A binder for this site on the THUMP domain-containing protein from Thermoprotei has to cover a surface where nonpolar, charged and backbone groups lie side by side. A helical stretch presents leucines, tyrosines and a proline among acidic residues, while the adjoining strand presents an arginine, a cysteine and main-chain hydrogen-bonding groups. Burying the nonpolar parts is generally favourable, but polar groups that lose their water need new partners.

The target sequence is: MYSLKAIITVDYGKELRASLEIGDTLYPYDNLVRVGCSSYGGVLLLYTSLTYEDVVNLLRKSKLVYVKSITKVDICCPDDKELLMRCISEYLSSINAKVGKIKIYERGNLKKYLRDIYNFIKSFYERNSRLKLYIAPVDYKVCIGLTVNEV

The starting design is a 67-residue minibinder with three helices: GPPFSPERMKFIKEFRAEFIEKEVRKYEAQGFSKLEAERLVLNYKEEQPSPEEIDKRFEEYKKRRGQ

Nothing here has been assayed; all structures and effects on binding are computed predictions. Each mutant is built from, and compared with, the parent sequence, meaning the best design up to that point.

With K45→D, the binder's predicted grip on the target loosens sharply. Binder K45, in the loop between helices 2 and 3, lies against target R34. Aspartate might seem a natural partner for arginine, yet the mutant has no reliably modelled binding mode. The long aliphatic stem of lysine may matter more here than its charge.

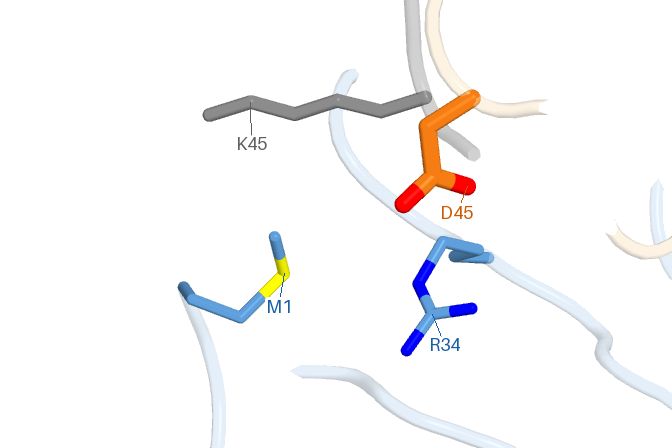
K45→D near target M1 and R34, with the old side chain in gray, the new one in orange and target residues in blue. These views use one predicted model apiece and draw its polar contacts as dashes; some don't hold up in repeat predictions, and the text doesn't count them.

The computed affinity of the I12→F mutant falls far short of that of the parent sequence. Binder I12, on helix 1, rests against the ring of target Y27. Phenylalanine keeps the position hydrophobic, but the binder can no longer be placed with confidence, suggesting that a larger, flat side chain fits poorly.

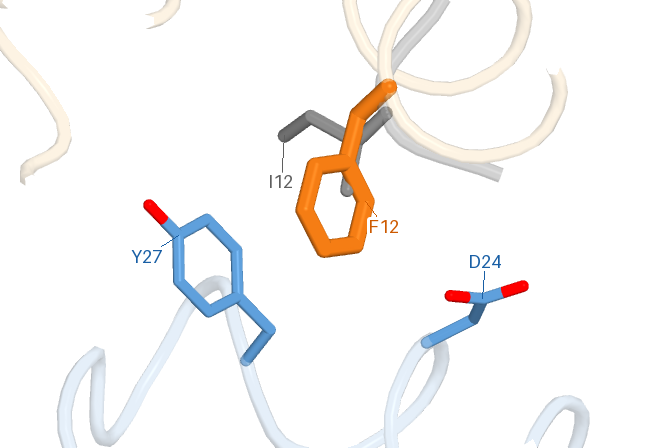
I12→F beside target D24 and Y27.

Under I12→M + R39→T + N43→V, interaction with the target is expected to be strongly disfavoured. Besides the contact of I12 with target Y27, the parent sequence has helix 2 residue R39 touching target C37 and hydrogen-bonding to the S38 backbone, and loop residue N43 bonding to the C37 backbone. Threonine lacks arginine's reach, and a valine side chain cannot hydrogen-bond. No dependable complex emerges, and the blame cannot be divided among the three mutations.

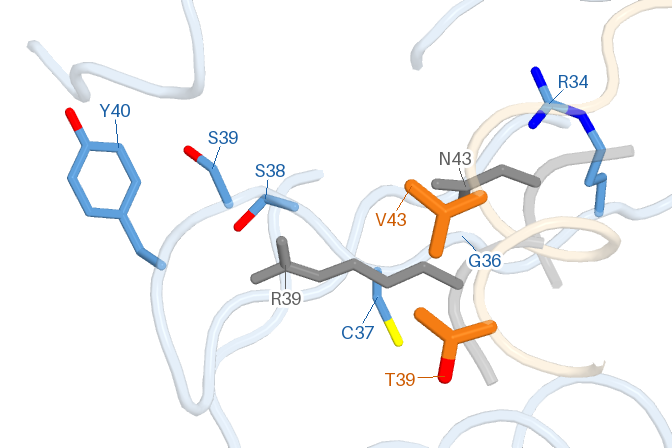
N43→V and R39→T with target R34 and G36 through Y40.

According to the structural model, Y44→I increases binding to the target. Neither tyrosine nor isoleucine makes a consistent target contact from this binder loop position, so the contacts do not explain the gain. A β-branched residue might favour a useful loop shape. Y44→I is carried forward in the parent sequence.

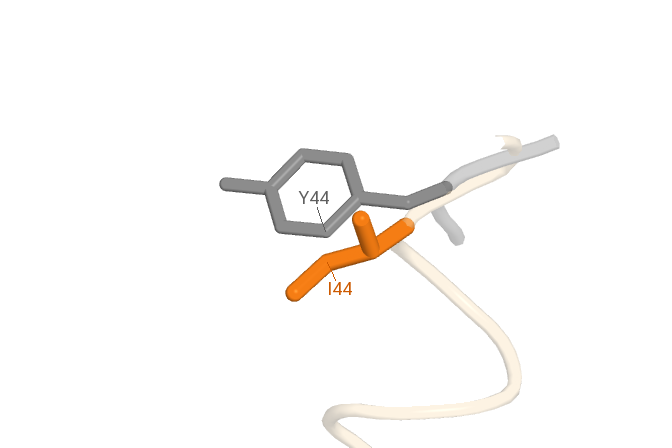
Y44→I, with no target residue close enough to be drawn.

The binding prediction for I12→E is a large loss. Isoleucine's nonpolar contact with target Y27 gives way to an uncertain arrangement of the whole binder. A likely reason is the cost of stripping water from a carboxylate and setting it against an aromatic ring.

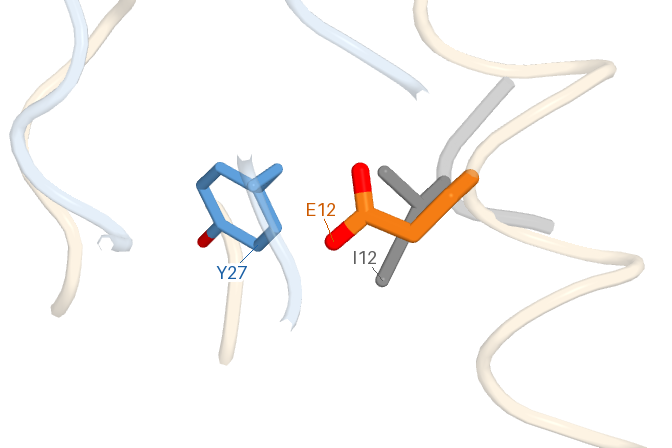
I12→E, laid onto the pose of the parent sequence, beside target Y27.

The I12→W mutant is predicted to bind far more loosely than the parent sequence. Tryptophan still meets target Y27, and binder F4 gains a contact with target N31. However, binder R16 loses its contact with target G23, and I54 on helix 3 comes away from Y27. The bulky indole appears to keep its own contact at its neighbours' expense, consistent with the phenylalanine result.

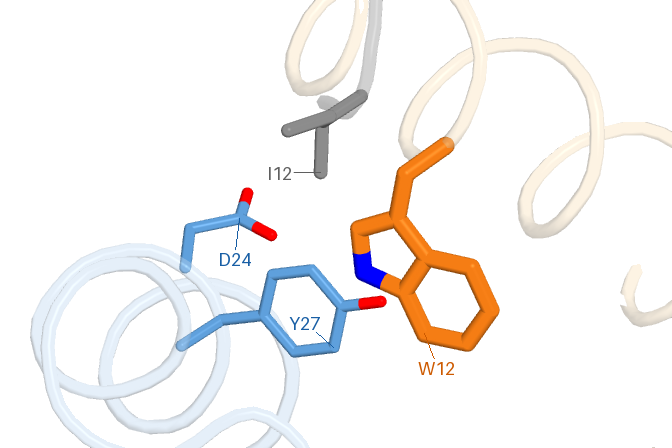
I12→W beside target D24 and Y27.

With F4→Y + M9→Y + L42→I, the modelled grip weakens greatly. In the parent sequence, F4 in the N-terminal loop covers target Y27 and P28, M9 on helix 1 meets P28, and L42 on helix 2 nestles among target L16, S19 and C37. The mutant has no well-defined placement. A rigid ring at position 9 or branching nearer the backbone at 42 could disturb the fit, but no mutation is isolated.

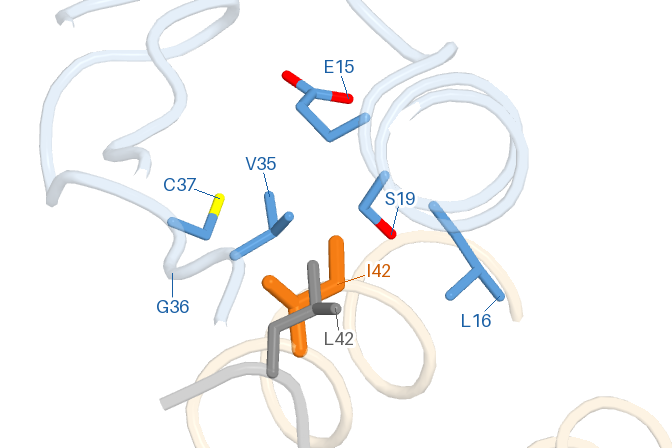
L42→I among target E15, L16, S19 and V35 through C37.

The predicted affinity conferred by I20→L exceeds that of the parent sequence. Isoleucine at this helix 1 position reaches only target L16 in the parent sequence, whereas leucine reaches both target L16 and target L20. Moving the branch outward seems to suit this nonpolar patch. Binder E21 also gains a salt bridge with target R17, although binder E38 comes close to the similarly charged target E15. I20→L is kept alongside Y44→I.

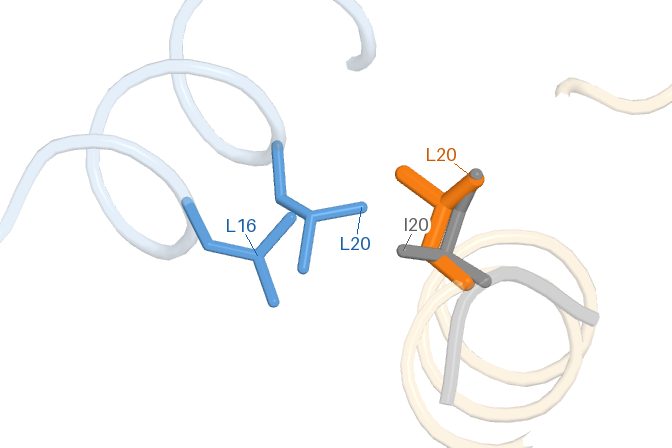
I20→L beside target L16 and L20.

Under A17→L + E21→R + L42→F, binding is computed to be heavily disfavoured. On helix 1, binder A17 only grazes target L20, and E21 pairs with target R17; L42 fits among target E15, L16, S19 and C37. The mutant enlarges two side chains and turns an attractive charge pair into a potentially repulsive one. Any of these could explain why no convincing complex is found.

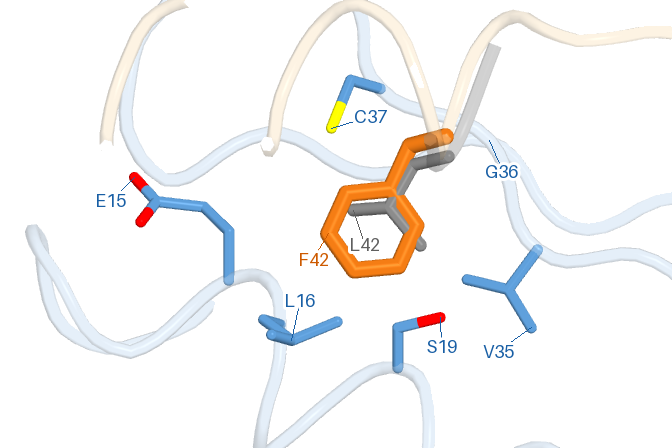
L42→F among target E15, L16, S19 and V35 through C37.

In the model, R39→N + N43→Y + P51→Y greatly decreases binding. Binder R39 now lies along target C37 and S39, N43 bonds to the C37 backbone, and P51 on helix 3 sits against target N31 and L32. The mutant's position on the target is unresolved. Lost reach at 39 or crowding by either tyrosine is plausible, but their effects cannot be separated.

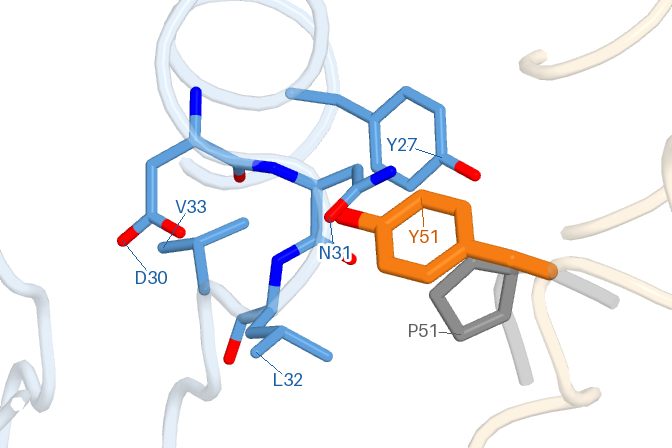
P51→Y, laid onto the pose of the parent sequence, near target Y27 and D30 through V33.

The binding forecast for M9→K is a loss. Methionine sits against the ring of target P28, which lysine only brushes, and binder P3 also loses its contacts with target P28 and Y29. The two side chains are similarly long and flexible, so the charged tip is probably what suits this nonpolar spot poorly.

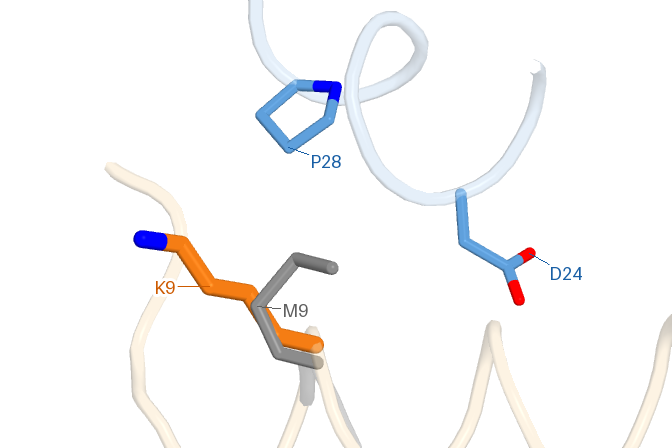
M9→K beside target D24 and P28.

The N43→E mutant is expected to bind more loosely than the parent sequence. Asparagine touches target C37 and hydrogen-bonds to its backbone; glutamate, whose carboxylate cannot donate a hydrogen bond, makes only glancing contact. The salt bridge from binder E21 to target R17 and the contact of binder L42 with target S19 also disappear. Binder E38 is no longer close to target E15, but that relief apparently does not compensate.

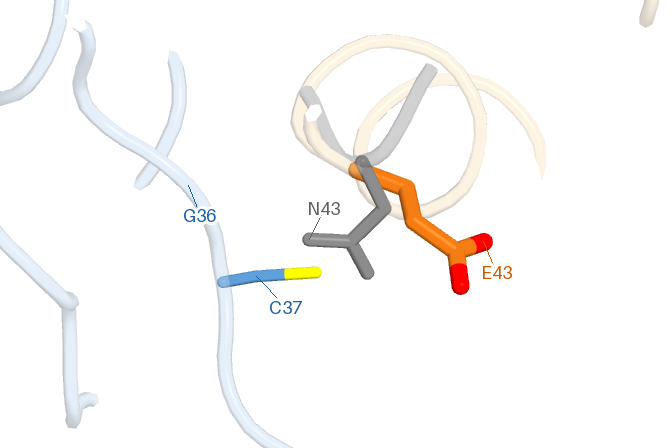
N43→E beside target G36 and C37.

With R16→Q, the computed hold on the target slackens drastically. Binder R16, on helix 1, forms a salt bridge with target D24. Glutamine is shorter and neutral, and the mutant finds no trustworthy binding mode, which suggests that this charge pair anchors the helix.

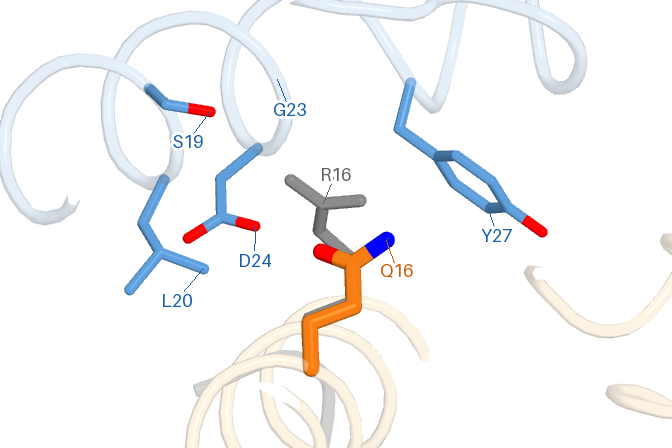
R16→Q, laid onto the pose of the parent sequence, near target S19, L20, G23, D24 and Y27.

The modelled affinity of P3→K + F4→Y + E46→N surpasses that of the parent sequence. All three positions lie in binder loops. Y4 keeps phenylalanine's contacts with target Y27 and P28 and adds a hydrogen bond to target N31. N46 makes a backbone hydrogen bond with target R34, where E46 has no lasting contact. K3 merely skims target P28 and N31, giving up proline's packing against P28 and Y29.

Elsewhere, binder M9, R16 and A17 gain contacts with target D24, Y27 and L20 respectively, binder E38 moves away from target E15, and binder N43 loses its hold on target C37. The new hydrogen bonds may contribute, but no single mutation can take the credit. All three join the parent sequence.

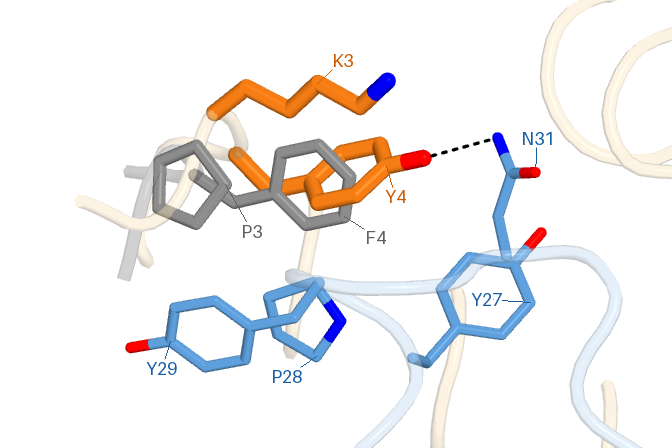
F4→Y and P3→K beside target Y27, P28, Y29 and N31.

Under M9→Y + L35→S + L42→I, the interaction is predicted to be far less favourable. Y9 meets target Y27 and P28 instead of D24 and P28, while binder Y4 loses both Y27 and P28, as though the two rings compete. On helix 2, S35 gives up leucine's contact with target Y12. I42 gains target G36 but loses S19 and the main-chain hydrogen bond with C37. Binder R39 and N43 regain target C37, while R16 leaves target G23. M9→Y and L42→I have now appeared together in two large predicted losses, though neither mutant separates them.

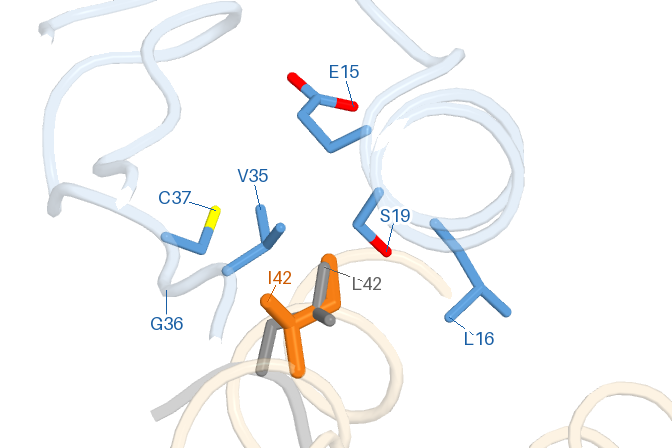
L42→I with target E15, L16, S19 and V35 through C37.

According to the model, K3→A leaves binding essentially unaffected. Lysine has only marginal contact with target P28 and N31, and alanine has no persistent contact at all. Binder M9 loses its contact with target D24 at no evident cost. The lysine side chain therefore seems to contribute little, and the parent sequence stays as it is.

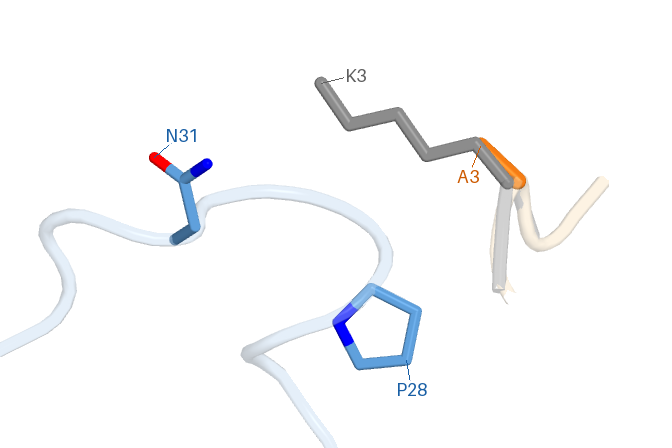
K3→A near target P28 and N31.

The binding prediction for E21→W is no appreciable change. In the current parent sequence, E21 no longer holds a steady salt bridge or any other target contact. Tryptophan lies against target L16 and R17, yet this added packing brings no clear benefit, perhaps because it sits at the exposed rim of the interface. E21 is retained.

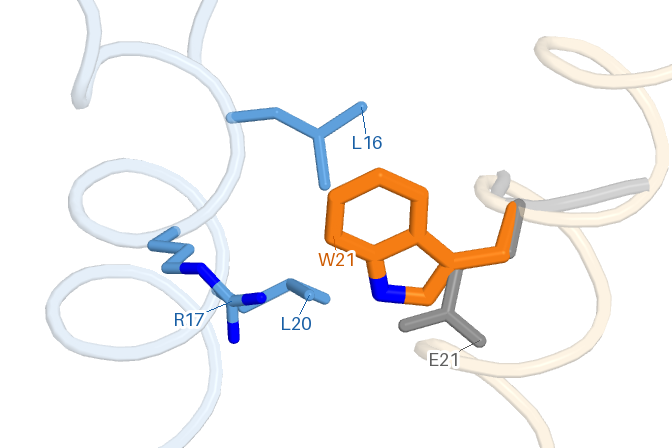
E21→W beside target L16, R17 and L20.

The best design overall carries P3→K + F4→Y + I20→L + Y44→I + E46→N. It has a confidently modelled interface and is predicted to bind far better than the starting design.

Its sequence is: GPKYSPERMKFIKEFRAEFLEKEVRKYEAQGFSKLEAERLVLNIKNEQPSPEEIDKRFEEYKKRRGQ

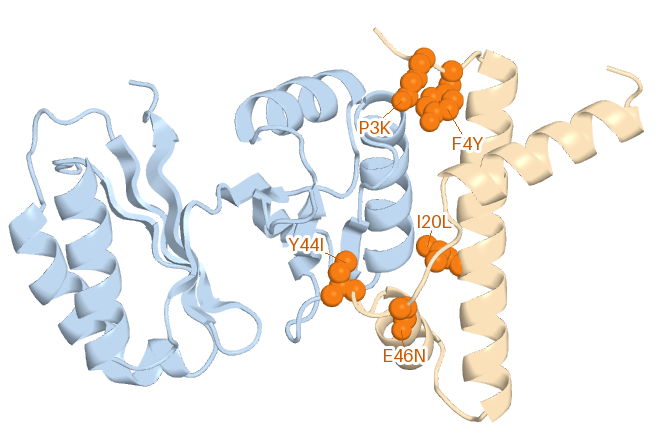
The whole final complex, with the target in pale blue, the binder in pale orange and side chains that differ from the start as orange spheres.

The predictions favour a binder that fits closely along the target's helical face, with an arginine at position 16 to pair with target D24. Around that salt bridge they favour moderately sized nonpolar side chains: isoleucine at 12 against target Y27, methionine at 9 against target P28, and leucine at 20 across target L16 and L20. Tyrosine at 4 combines ring packing with a hydrogen bond to target N31, though its support comes from a combined mutant.

Along the target's strand, the favoured design makes extensive use of backbone hydrogen bonds. Binder R39 bonds to target S38 and S39, L42 to C37, and I44 and N46 to R34. In this final complex I44 also rests on target R34 and Y47, contacts not seen when it is first introduced. Leucines at binder positions 35 and 42, arginine at 39 and proline at 51 are sensible to keep, although they are only ever replaced in combinations. Single mutations support asparagine over glutamate at 43 and lysine over aspartate at 45.

Binder positions 3 and 21 appear to tolerate change. The changes that the predictions argue against are aromatic bulk or an acid at 12, a positive charge at 9, loss of the positive charge at 16, and acidic side chains at 43 or 45.